# Fitting a nanobody to a DUF3572 domain-containing protein

A helical surface that mixes small nonpolar side chains with charged ones poses a chemical problem: a binder must cover the nonpolar groups without stranding polar ones away from water. The target here, a DUF3572 domain-containing protein from Alphaproteobacteria, presents such a surface.

Target sequence: MKAEEAETIAIRALAFIASDPEALNGFLRMTGIAPETLAPRAGDPEILGGVLDFLLGNESRLLAFSESEGLDPRLPAAARRALPGADIGDEWSGA

Starting nanobody: EVQLVESGGGVVQPGGSLRLSCVASRIISRNLLFAWYRQTPGNQRDWLATIILDGVTFYADSVKGRFTVSRDNAKNTVYLQMNSLRPEDTALYYCRDGLRDYWGQGTLVTVSS

Predicted structure:
Amino acid sequence: MKAEEAETIAIRALAFIASDPEALNGFLRMTGIAPETLAPRAGDPEILGGVLDFLLGNESRLLAFSESEGLDPRLPAAARRALPGADIGDEWSGA
Amino acid sequence: EVQLVESGGGVVQPGGSLRLSCVASRIISRNLLFAWYRQTPGNQRDWLATIILDGVTFYADSVKGRFTVSRDNAKNTVYLQMNSLRPEDTALYYCRDGLRDYWGQGTLVTVSS
């Protein structure tokens, strides 16, 4: 997956979370991000990666997002791997 | 290349209204996140508002209820509607592409009688 496609998926995920007050609050609590910090930095790779991590940590929310956007449910994980800071195979030193 | 151009600034009396525009020269279809900032001399740029896609919006407390951000995808344009303007709203106003960290050159708003 190209980085541009991954960024687009992550932004759509952020909009999905932000339109649901309970999901938004859950994301802010999980990450420790202040609401005033989120919006100015919403385009930062670390913020976008965190949005996808939040979705991937809750299967029911992940499926709801994918259905709402008409996306394959596997695309958010692929998008996360294409963004900086992905947790991919660190325990095997990059094979 | 993306070029952001703000317009709509000017001189307005306290209590007045202005609508700022930010036109992108291309690629708004890829850029799904825009923000408005303002800056007074000697200070940092202050975040005002963000629009994600065509409907999810956030506002700084200082402008909530008075300013509204919106977009028109057909025109590749983001707007900032500013109502109930106050002298402290006098500033150079910038739009920003939040993904690529592109900034416009700014449009000046002066609130004075």

All structures and binding outcomes below are computed, not measured. Numbering is sequential along each chain and follows no antibody scheme.

Initially, binder L32, L53 and L99 surround target I11, while binder L33, W47, T50, F58 and R96 meet the target's A39–A42 segment. Binder R30 and R100 pair with target E4 and E7, respectively. Each mutant is made from the baseline, the best design so far, and compared with it.

## L53D and L99G

Together, L53D and L99G leave the nanobody a far weaker predicted binder. In CDR2, L53 lies against target I11, R12 and A15, whereas aspartate only grazes A15. In CDR3, glycine gives up the packing of L99 against target I11. Lost nonpolar contact probably explains the decline, but the two effects cannot be separated. Neither substitution is kept.

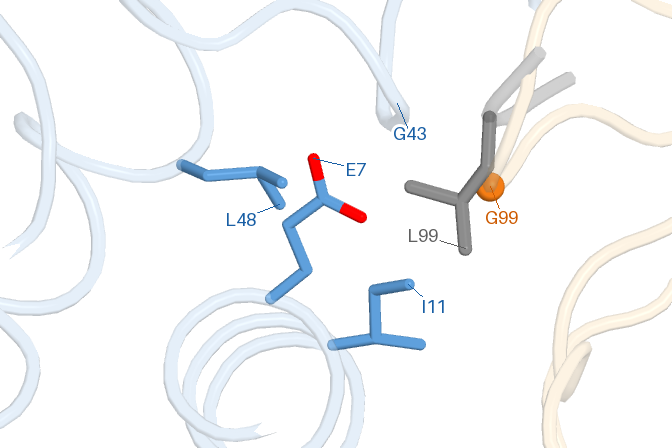
Binder L99G near target E7, I11, G43 and L48, with the old side chain gray, the new residue orange and the target's residues blue. Here and below, any dashes link polar atoms that lie close in one sampled model; the discussion ignores those that don't recur across predictions.

## L99Y

The CDR3 substitution L99Y is predicted to weaken binding. Tyrosine still touches target I11 and adds packing and a hydrogen bond with target E7, so the contacts do not explain the loss. Extra interactions need not add up to a better interface, and L99 stays.

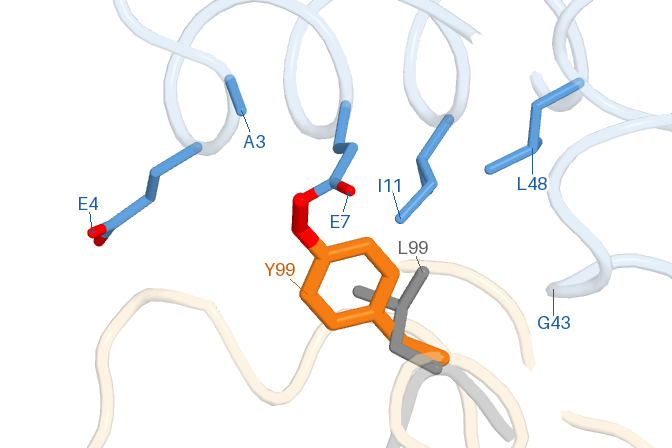
Binder L99Y beside target E4, E7, I11 and G43.

## L32I and R96N

As a result of L32I and R96N, predicted affinity is lost. In CDR1, isoleucine only brushes target T8 and I11, which leucine covers. In CDR3, the shorter asparagine loses arginine's hydrogen bond to the target P40 backbone. Either change could be responsible, and both are dropped.

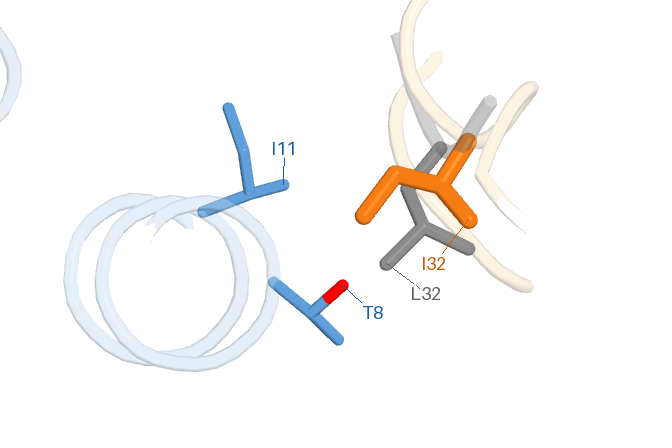
Binder L32I with target T8 and I11.

## R30N

Modelled binding after R30N remains comparable. This CDR1 arginine forms a salt bridge with target E4, while asparagine makes no lasting contact. The bridge seems dispensable, perhaps because water solvates the separated charges about as well. The baseline keeps R30.

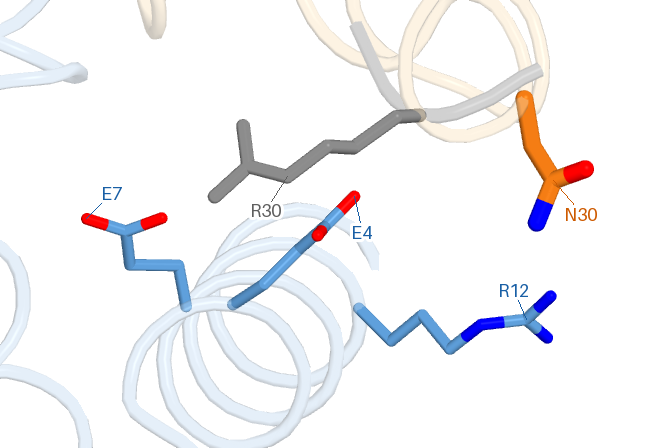
Binder R30N near target E4, E7 and R12.

## R30K

Judged against the baseline, R30K confers no clear change in predicted binding. Lysine preserves the positive charge, the packing and the salt bridge with target E4. Keeping the bridge and removing it thus give similar results, and the baseline is unchanged.

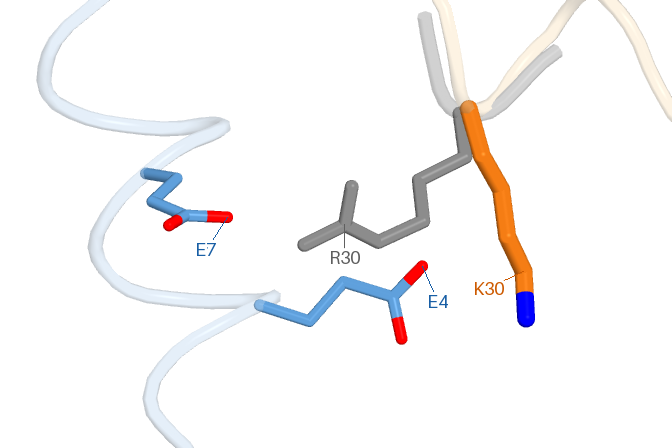
Binder R30K with target E4 and E7.

## L33H

For the mutant carrying L33H, predicted association is strongly disfavored relative to the baseline. L33 in CDR1 rests on target A42, but with histidine no binding arrangement is reliably predicted. A polar ring plausibly suits this nonpolar contact poorly. The substitution is discarded.

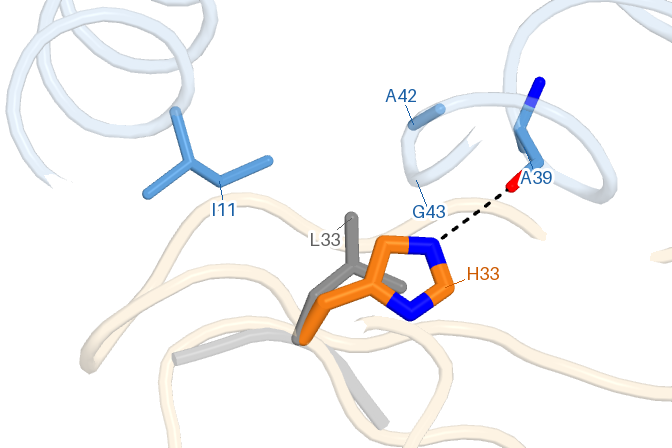
Binder L33H near target I11, A39, A42 and G43.

## G98Q

G98Q leaves the nanobody a stronger predicted binder. Glycine in CDR3 hardly reaches target G43, whereas glutamine lies against target P40 and hydrogen-bonds to the backbone of A39 and P40. Binder T50 loses its own bond to target A39, but the exchange appears worthwhile, probably because an amide is well suited to pairing with backbone groups. G98Q enters the baseline.

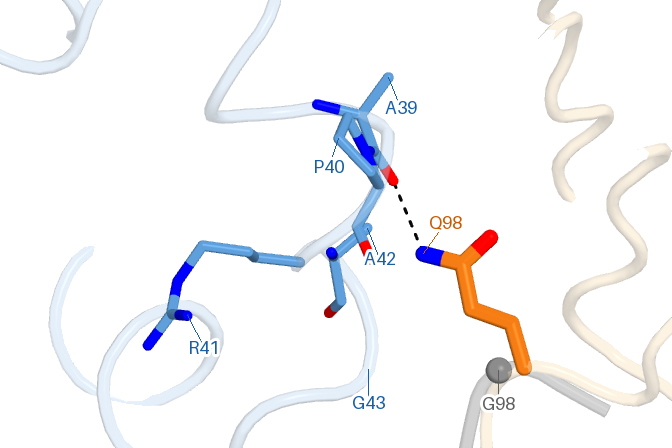
Binder G98Q beside the target segment from A39 to G43.

## L53P

The CDR2 substitution L53P greatly weakens modelled binding. Proline retains contact with target I11 but gives up R12 and A15. Its ring lacks leucine's reach and restricts the backbone, and either property could matter. L53 is retained.

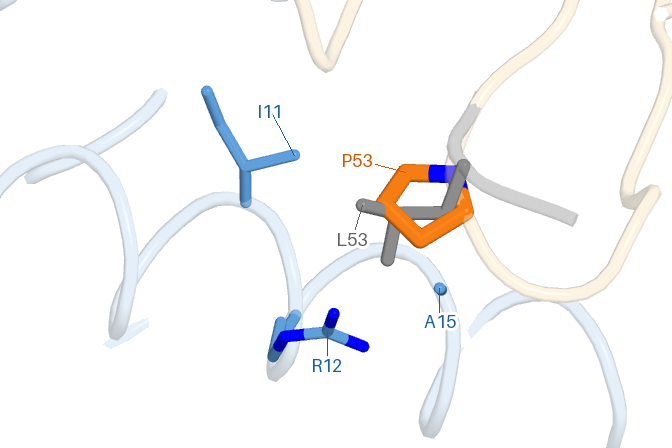
Binder L53P with target I11, R12 and A15.

## N31I and L33I

With N31I and L33I in CDR1, predicted affinity is gained. Position 31 has no persistent target contact before or after, and I33 touches target I11 and A42, as L33 does in this baseline. Elsewhere, binder Q98 adds a hydrogen bond to the target A42 backbone, and binder L99 settles against target G43. A subtle repositioning may be responsible, though neither substitution can be credited alone. Both are carried forward.

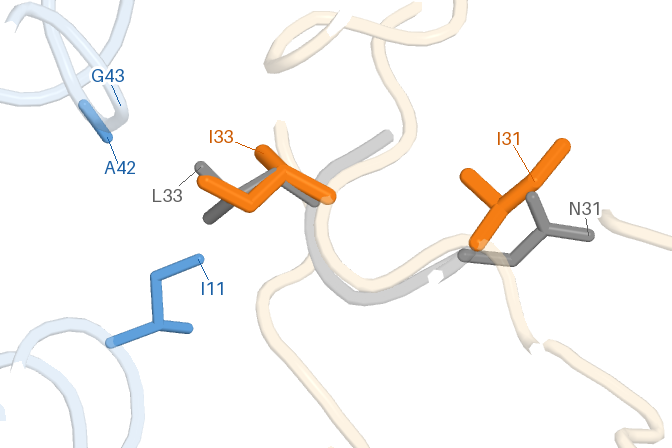
Binder N31I and L33I with target I11, A42 and G43.

## L99V

Computed binding after L99V remains comparable. The shorter valine only skims target E7, I11 and G43, loosening leucine's contact with the last two, while binder L53 picks up target A15. That contact may compensate, or close packing at position 99 may matter little. The baseline keeps leucine.

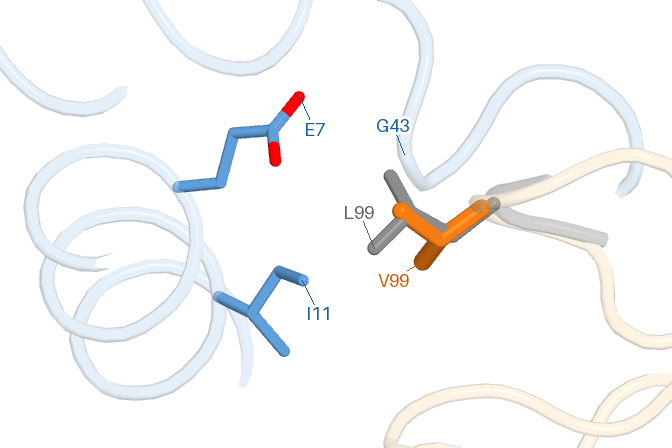
Binder L99V near target E7, I11 and G43.

## T50Y

Against the baseline, T50Y confers greatly diminished predicted binding. T50 in CDR2 now only grazes target A39, yet the tyrosine mutant cannot be placed on the target with confidence. A likely reading is that there is too little room for an aromatic ring. Threonine stays.

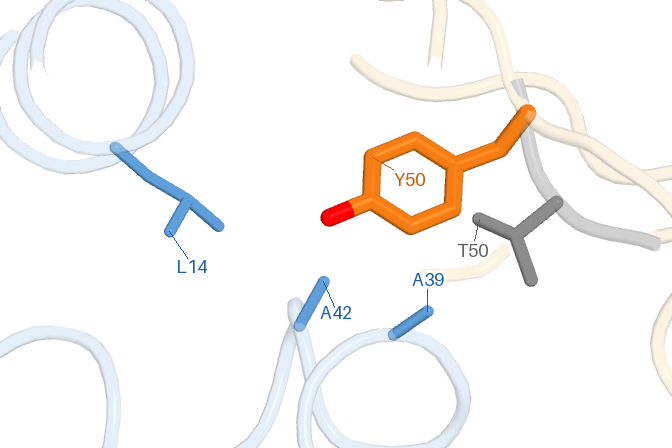
Binder T50Y near target L14, A39 and A42.

## L53W

With L53W, modelled association is strongly disfavored. Leucine touches target I11 and R12, but tryptophan keeps only R12. Taken with the proline and aspartate mutants, this suggests that the site needs leucine's shape as well as its nonpolar character. The baseline stands.

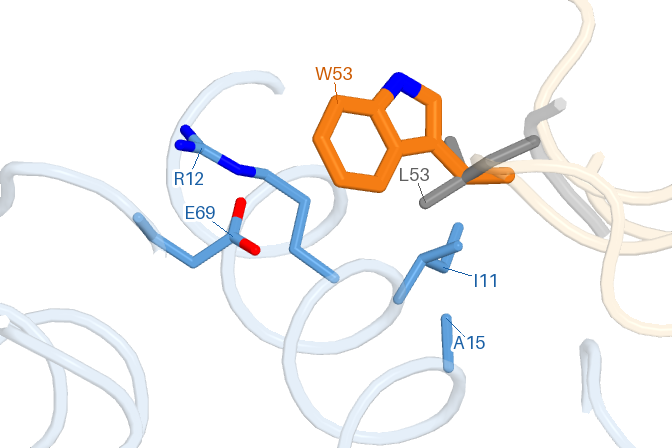
Binder L53W beside target I11, R12, A15 and E69.

## I33K

I33K leaves the nanobody a far weaker predicted binder. Isoleucine sits against target I11 and A42, whereas the lysine mutant has no dependable modelled complex. Burying a charge between nonpolar side chains would be costly, which may account for the result. I33 is kept.

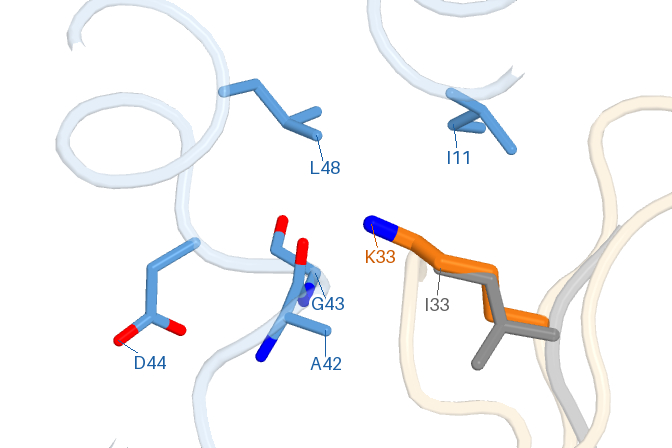
Binder I33K near target I11, A42, D44 and L48.

## I52R

The CDR2 substitution I52R sharply weakens predicted binding. Isoleucine makes a hydrophobic contact with target L14, and with arginine the binder's placement becomes uncertain. A long, charged side chain presumably cannot occupy the same nonpolar space. I52 remains.

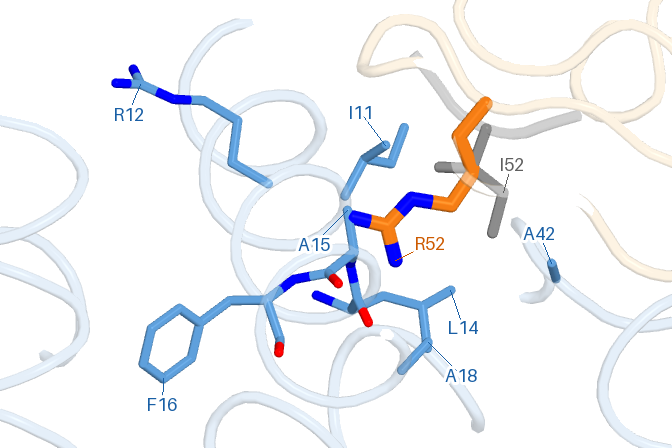
Binder I52R, laid onto the earlier design's pose, near target I11, L14, A15 and A18.

## Q98M

As a result of Q98M, much predicted affinity is lost. Methionine still lies against target P40 but lacks glutamine's hydrogen bonds to the backbone of A39, P40 and A42. Binder T50 regains its bond to target A39, and binder L99 loses its packing against target G43. Because methionine and glutamine are similar in size, the comparison points to the amide as the useful feature. Q98 stays.

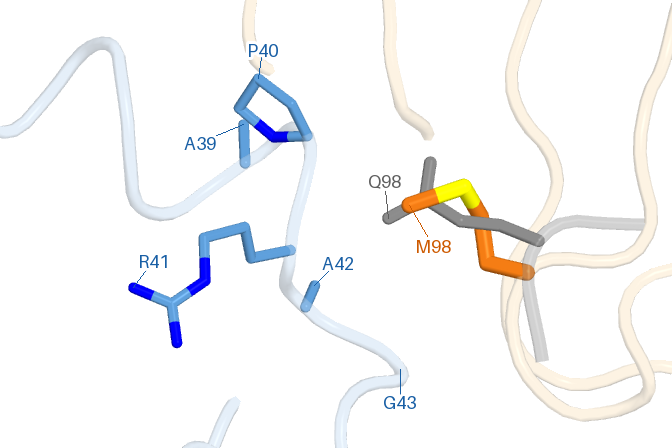
Binder Q98M beside target A39, P40, R41, A42 and G43.

## L32E

Expected binding deteriorates after L32E. Leucine covers target T8 and I11, while glutamate finds no stable partner. The carboxylate probably prefers water to this largely nonpolar patch, and the substitution is not kept.

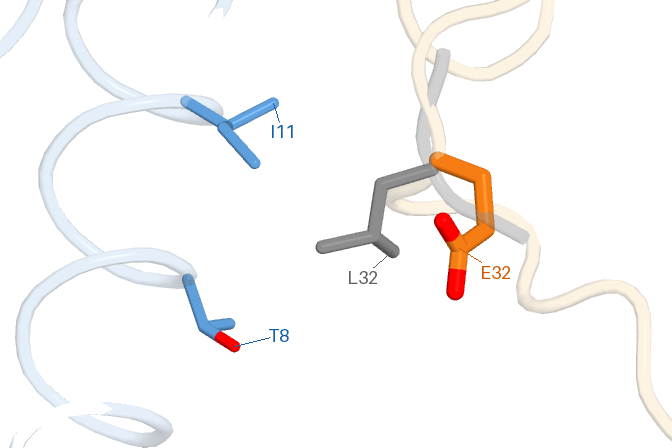
Binder L32E with target T8 and I11.

## G55R

Judged against the baseline, G55R confers improved predicted binding. Glycine in CDR2 makes no sustained contact, but arginine reaches target E69 to form a salt bridge, and binder V56 gains contact with target A18. These additions apparently outweigh the nearby positive charge of target R12. G55R joins the baseline.

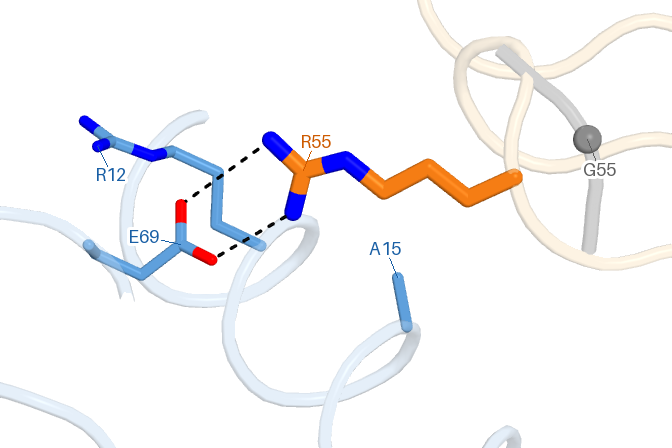
Binder G55R near target R12, A15 and E69.

## I33W and Q98K

For the mutant carrying I33W and Q98K, computed association is strongly disfavored. The pair replaces both the compact side chain against target I11 and A42 and the amide that bonds to the target backbone, and no reliable complex emerges. Excess bulk, a misplaced charge or both could be responsible. Neither substitution is adopted.

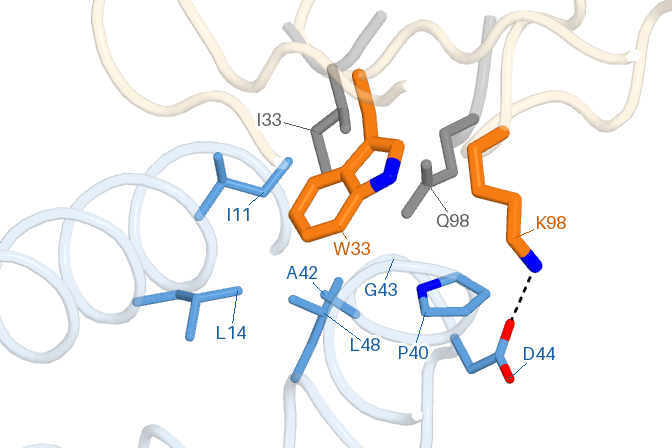
Binder I33W and Q98K near target I11, L14, P40 and A42.

## R96K

R96K leaves the nanobody an about equally good predicted binder. Arginine now only brushes target P40, and lysine makes no consistent contact. Binder Q98 also loses its bond to the target P40 backbone without evident cost, perhaps because its other bonds suffice. R96 is retained.

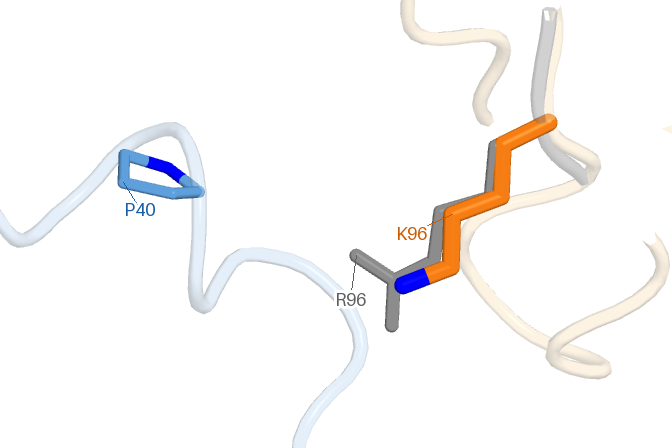
Binder R96K with target P40.

## The design carrying N31I, L33I, G55R and G98Q

The best design combines these substitutions. It is predicted to bind far better than the starting nanobody, and its interface is modelled with confidence.

Final sequence: EVQLVESGGGVVQPGGSLRLSCVASRIISRILIFAWYRQTPGNQRDWLATIILDRVTFYADSVKGRFTVSRDNAKNTVYLQMNSLRPEDTALYYCRDQLRDYWGQGTLVTVSS

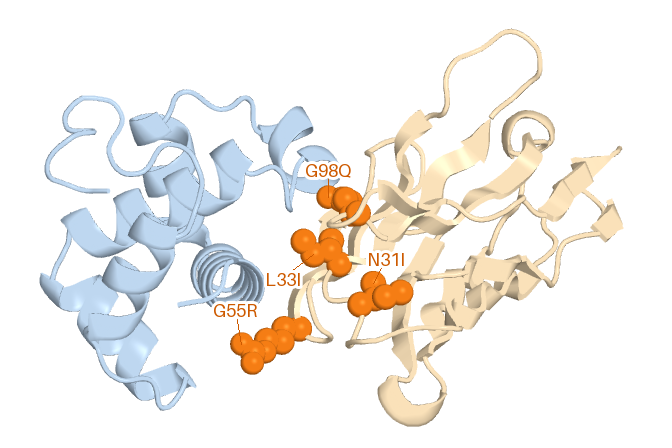
The whole final complex, with the target pale blue, the binder pale orange and the side chains changed by N31I, L33I, G55R and G98Q as orange spheres.

## What this target wants from a binder

The predictions favor medium-sized aliphatic side chains at the center: binder L32, I33 and L53 around target I11, and binder I52 against target L14. Binder W47, V56 and F58 extend this nonpolar surface, though their roles are untested. The benefit of I33 is seen only together with I31.

They also favor glutamine at binder position 98, bonding to the backbone of target A39, P40 and A42, and arginine at position 55, reaching target E69. Binder S29 and R100 make untested polar contacts with target E4 and E7, respectively. The binder tolerates asparagine or lysine at 30, lysine at 96 and valine at 99.

The predictions argue against charged or polar replacements in the nonpolar center, aromatic rings at binder positions 33, 50, 53 and 99, proline at 53, and loss of the amide at 98.